# Fitting a nanobody to the strands and loops of a mycobacterial monooxygenase

How does a protein loop grip a surface that is partly greasy and partly bare backbone? Leucines and prolines call for nonpolar cover, while backbone groups need hydrogen-bond partners to replace any water they lose. This site on an antibiotic biosynthesis monooxygenase from Mycobacteriaceae poses both problems.

Target sequence: MSPTLLHLPILAGQTPETKEFLAELSGPRAQAYAESQRALEVGKEAWFITRSGDDDILVAYLESVDFAVALQRMSASAQPFDRWFKDRLRSCTGLDLDNPPAMSLPELAAYYTES

Starting nanobody: QVQLVESGGGPVEAGGSLRLSCAASGRTFSIGYMAWFRQAPGKEREFLSVLSWDDGSTSIADSVKGRFTMSRDPAKITVYLQMNGLKPEDTAVYYCAALPREYTVGGDHPGWYKDWGQGTQVTVSS

All structures and outcomes here come from computation, and none from experiment. Residues are numbered sequentially along each chain, not by an antibody scheme. Target residues are always marked as such; the rest belong to the binder, mostly to its CDR3 loop. Each step modifies the running best, initially the starting nanobody, and is compared with it.

## CDR3 along the target's strand

Step 1. Does T104->A + V105->I hurt binding?

Prediction: Yes, it hurts badly. The model cannot place this variant reliably, so only the old contacts can guide us. T104 pairs its backbone with target H7 and S104, makes another hydrogen bond to the backbone of target H7, and rests against target L6, H7 and P106. V105 sits among target L8, P101 and M103. Alanine lacks threonine's hydroxyl and isoleucine needs more room than valine, so either may be responsible.

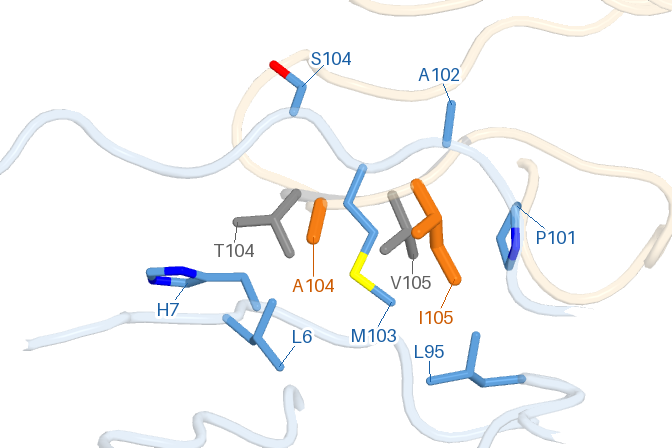
T104->A + V105->I near target L6, H7, P101 and M103, with old side chains in gray, new ones in orange and target residues in blue. Throughout, dashed lines are the polar contacts of just the one model drawn; the text goes by what most predictions agree on, which may be fewer bonds.

Step 2. Is T104->Y + G111->W + K114->Y a better binder, a worse one, or equivalent?

Prediction: A much worse binder, with no dependable structure. Tyrosine may be too large for the strand pairing at 104. Tryptophan also adds bulk where G111 grazes target L11, and removing K114 takes away the charge that pairs with target D55.

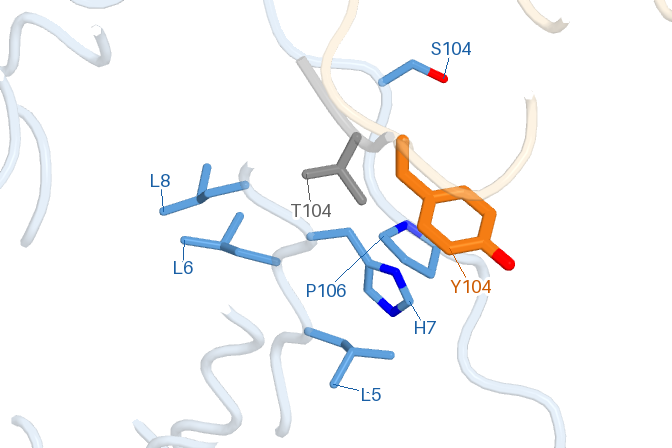
T104->Y beside target L6, H7, S104 and P106.

Step 3. After Y33->P + Y103->F + G111->L, does the binder attach better than before?

Prediction: No, far less well, and its position is uncertain. Y33, in CDR1, hydrogen-bonds to the backbone of target S104, which proline cannot do; proline may also distort the binder's fold. Y103 lies against target L8, P9 and I57, and phenylalanine keeps its ring. The three effects cannot be separated.

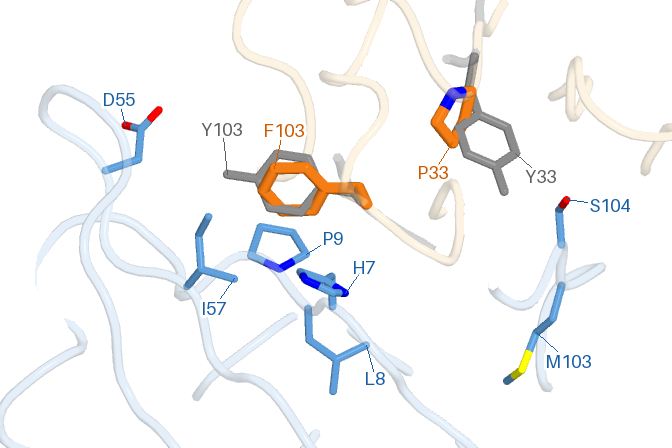
Y103->F + Y33->P with target L8, P9, I57 and S104.

Step 4. Is it true that Y103->R + G106->Y + H109->K leaves binding unaffected?

Prediction: No, binding drops. R103 forms a salt bridge with target D55 and keeps target I57, but gives up target L8 and P9. Y106 settles on target A102 and M103, while K109 loses the histidine's hold on target L11 and only brushes target G94. Elsewhere W112 gains target P101, Y33 loses its hydrogen bond and T104 leaves target P106. An exposed charge pair seems poor payment for lost nonpolar cover.

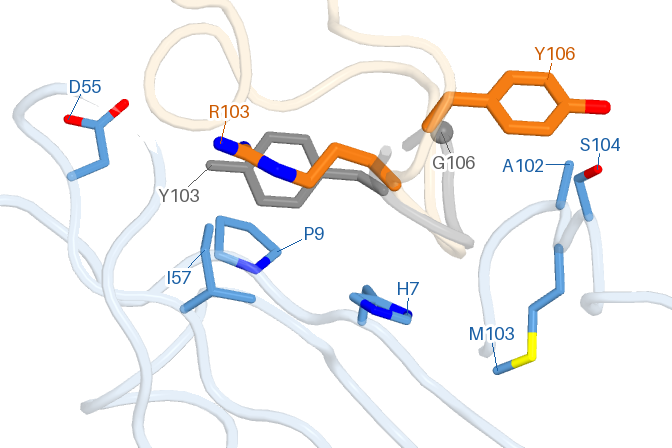
Y103->R + G106->Y with target D55, I57, A102 and M103.

## The flanks of CDR3

Step 5. Does G106->M + H109->W + W112->H weaken the interaction?

Prediction: Yes, severely, and no convincing complex emerges. W112 covers target P9, G94 and L95 and hydrogen-bonds to the backbone of target T93. Histidine offers a smaller, more polar ring for that job. Added bulk at 106, or at 109 beside target L11 and G94, could also contribute.

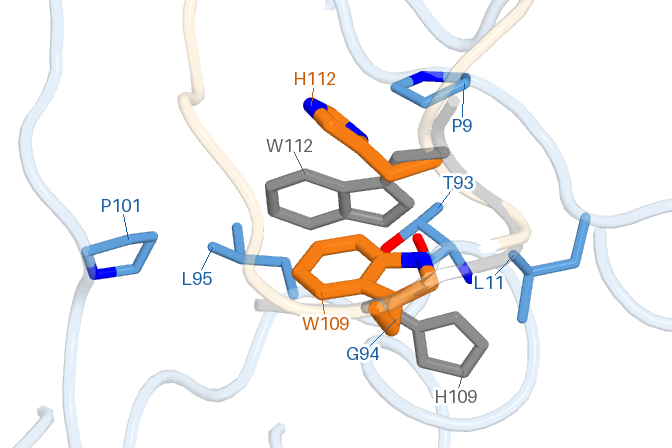
W112->H + H109->W near target P9, L11, T93, G94 and L95.

Step 6. Is Y103->R + T104->V the better binder here?

Prediction: No, it is far worse, with no trustworthy binding geometry. Valine has threonine's shape but no hydroxyl. R103 still allowed a defined complex in step 4, so suspicion falls on that lost hydroxyl, although the accompanying substitutions differ.

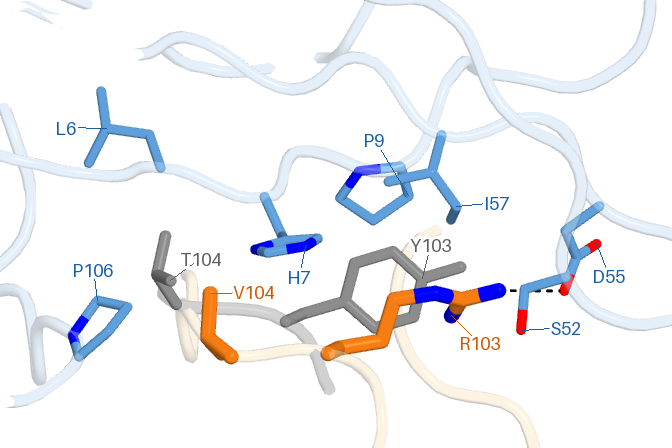
T104->V + Y103->R with target L6, H7, D55 and I57.

Step 7. Does W112->L + K114->R hurt binding?

Prediction: Yes, greatly, leaving the placement unresolved. Arginine keeps the charge that faces target D55, whereas leucine lacks both tryptophan's broad face and its donor for the backbone of target T93. As in step 5, losing W112 is a plausible but unproven cause.

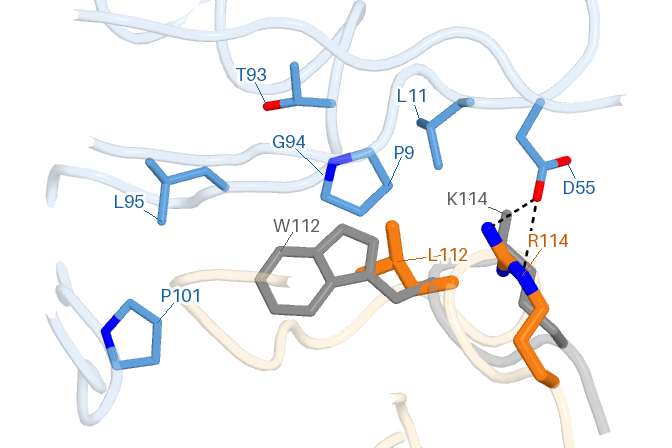
W112->L + K114->R with target P9, D55, T93 and L95.

## The middle of CDR3 and its neighbours

Step 8. How does E102->D + T104->F + G106->L compare: better, worse or equivalent?

Prediction: Much worse, again without a reliable structure. Aspartate shortens the side chain that hydrogen-bonds to target S52, and leucine enlarges 106. Phenylalanine puts a large ring with no hydroxyl into the strand pairing, echoing the earlier trouble at 104.

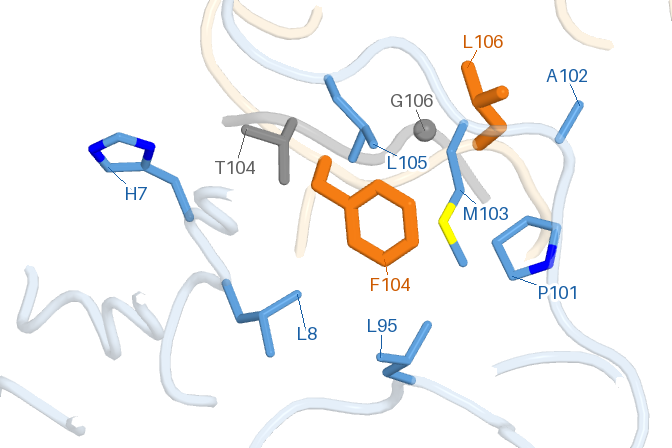
T104->F + G106->L among target H7, L8, A102 and M103.

Step 9. With E102->I + G111->Q, does the binder attach better than before?

Prediction: Yes, far better. I102 trades the hydrogen bond to target S52 for packing against target H7 and I57, which probably suits this partly nonpolar spot better than a charge does. Q111 lies along target L11, which glycine hardly reached, and hydrogen-bonds to the backbone of target A12. Both substitutions carry forward into the new running best.

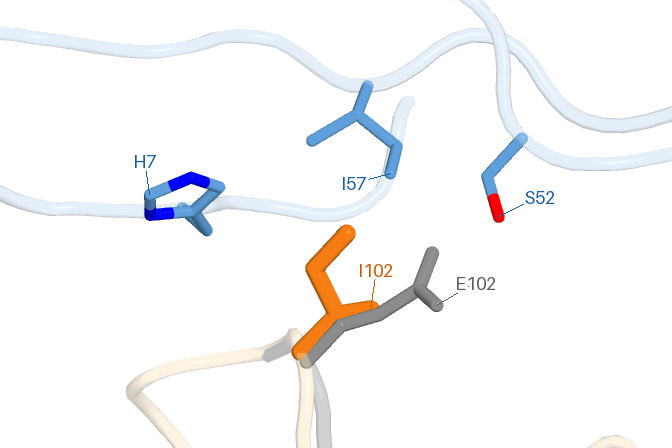
E102->I beside target H7, S52 and I57.

Step 10. Would L99->Q + Y103->F + G106->W leave binding unaffected?

Prediction: No, binding falls. F103 keeps the tyrosine's contacts and adds target H7. W106 covers target A102 and M103 and makes a backbone hydrogen bond with target A102. However, Y33 and D54 lose their hydrogen bonds to target S104, and Q111 loses its bond to target A12, which may outweigh the gains. Position 99 has no lasting contact before or after.

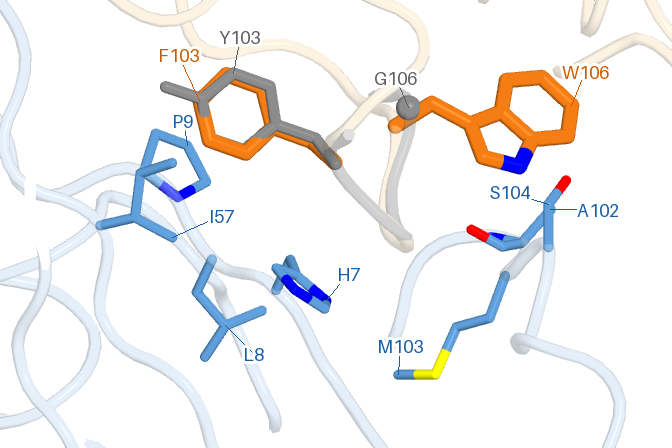
Y103->F + G106->W with target H7, I57, A102 and M103.

Step 11. Does Y103->W + G107->S weaken the interaction?

Prediction: Yes, sharply, and the model finds no settled arrangement. The double ring may overfill the space by target L8, P9 and I57. Alternatively, G107, which skims target P101, may allow a backbone turn that serine resists.

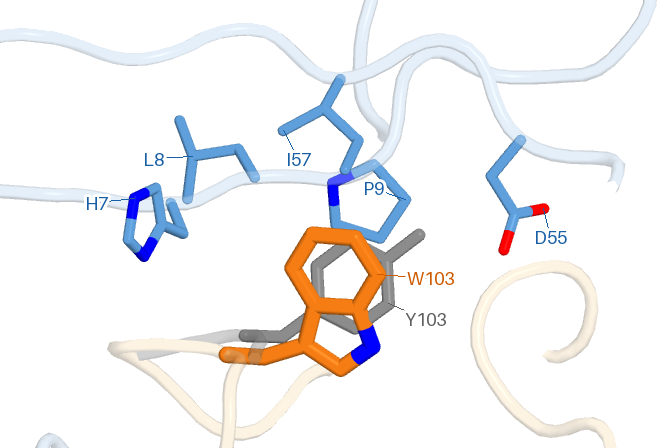
Y103->W next to target L8, P9 and I57.

Step 12. Is the I102->E + T104->S variant the better binder?

Prediction: No, it is worse. The restored glutamate loses the packing on target I57 and only grazes target H7 and S52. Serine keeps the hydrogen bonds at 104 but, lacking threonine's methyl, loses target P106. It is the only replacement tried there that retains a hydroxyl on a small side chain, and the only one with a defined complex, which suggests that feature matters.

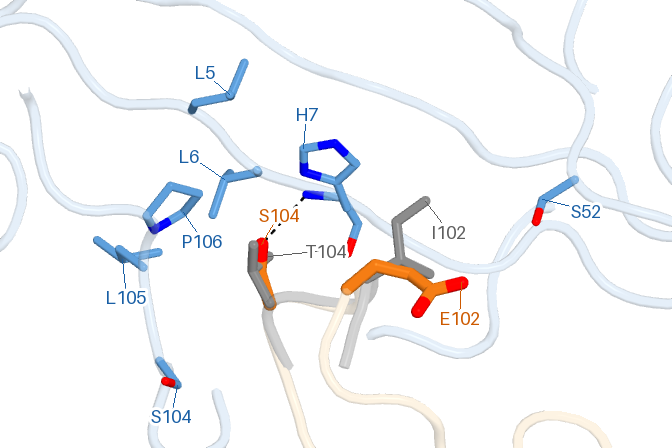
T104->S + I102->E with target L6, H7, S52 and P106.

## Around target A102 to S104

Step 13. Does Y103->F + G106->W + P110->L hurt binding?

Prediction: No, it helps, and all three substitutions join the running best. F103 keeps target L8, P9 and I57 and adds target D55. W106 makes the contacts seen in step 10 plus a hydrogen bond to target S104, perhaps compensating for those that Y33 and D54 again lose. W112 gains target P101, while H109 leaves target L11.

The same aromatic pair fares worse in step 10, with Q99 and P110 in place of L99 and L110. Neither position holds the target, so an indirect effect on loop shape is possible.

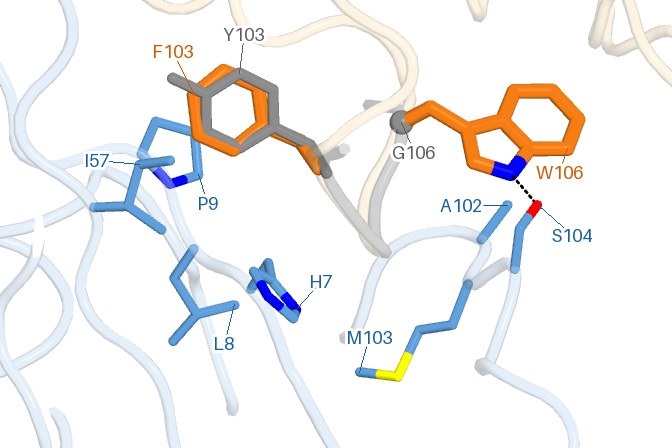
Y103->F + G106->W with target L8, P9, A102, M103 and S104.

Step 14. Is Y33->R + F103->V better, worse or equivalent?

Prediction: Far worse. R33 gains a hydrogen bond to target S104, but V103 keeps only target P9 of the ring's contacts, and I102 comes away from target I57. Valine is probably too short to span this nonpolar patch.

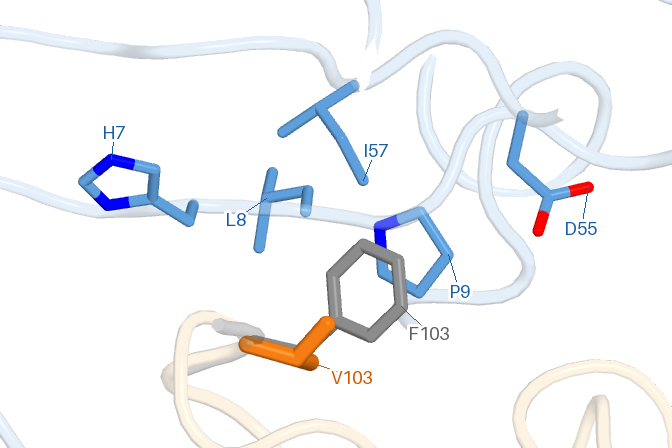
F103->V beside target L8, P9, D55 and I57.

Step 15. After S52->N + R101->K + Q111->G, does the binder attach better?

Prediction: No, about as before, so nothing is kept. In CDR2, N52 hydrogen-bonds to target S104, which serine scarcely reached. G111 gives up most contact with target L11, but H109 regains it. Y33 also bonds to target S104 and F103 adds target H7, while 101 stays clear of the target. Gains and losses may simply cancel.

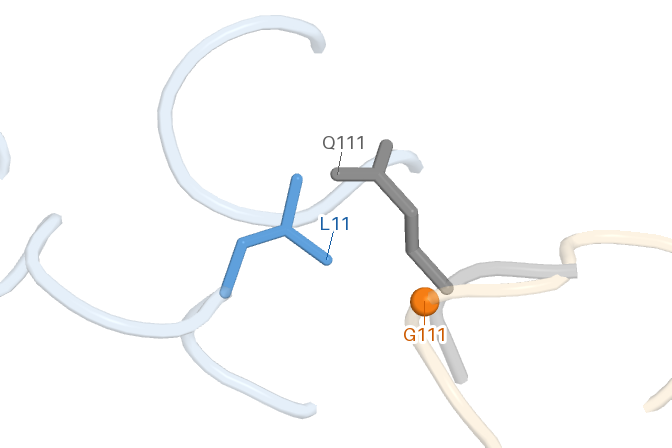
Q111->G beside target L11.

Step 16. Is it true that S52->N + L99->Q + P100->S leaves binding unaffected?

Prediction: No, binding rises, and all three are kept. N52 again bonds to target S104, this time with Q111 retained. H109 regains target L11, while I102 loses target H7. Q99 just brushes target P9, and S100 drops proline's faint contact with target D55. The new hydrogen bond is the clearest gain, but it is not tested alone.

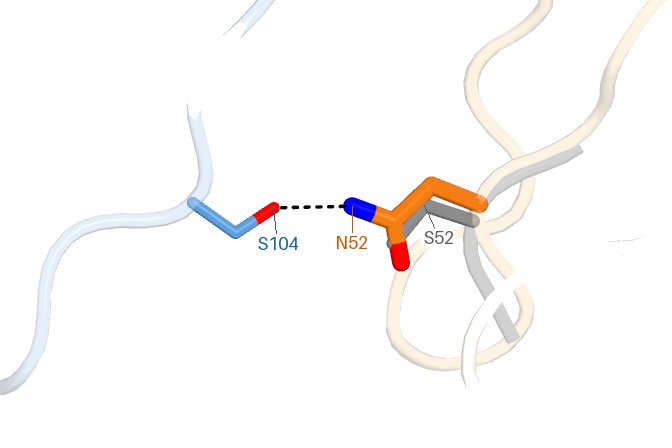
S52->N beside target S104.

## What this target asks of a binder

The design from step 16 is the best overall, with a confidently modelled interface and far better predicted binding than the start. It carries S52->N + L99->Q + P100->S + E102->I + Y103->F + G106->W + P110->L + G111->Q.

Final nanobody: QVQLVESGGGPVEAGGSLRLSCAASGRTFSIGYMAWFRQAPGKEREFLSVLNWDDGSTSIADSVKGRFTMSRDPAKITVYLQMNGLKPEDTAVYYCAAQSRIFTVWGDHLQWYKDWGQGTQVTVSS

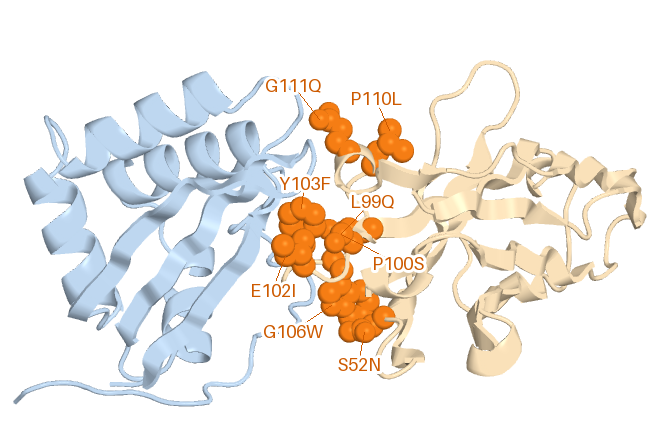
The whole final complex, with the target in pale blue, the binder in pale orange and side chains that differ from the start as orange spheres.

The predictions favor a CDR3 that pairs with the target's backbone through T104, whose small size, hydroxyl and methyl all appear useful. Around it they favor nonpolar cover: isoleucine at 102 against target I57, a six-membered aromatic ring at 103 over target L8, P9 and I57, and valine at 105 among target L8, P101 and M103. Tryptophan at 106 suits target A102 to S104, though only in some sequence contexts.

At the edges, the favored design keeps W112 on target P9, G94 and P101 and bonded to the backbone of target T93. H109 and Q111 cover target L11, K114 pairs with target D55, and N52 bonds to target S104.

The predictions argue against replacing T104 or W112, a charge at 102, and arginine, valine or tryptophan at 103. Because every substitution comes with others, these preferences remain inferences. They also warn against trading broad nonpolar packing for a single salt bridge or hydrogen bond.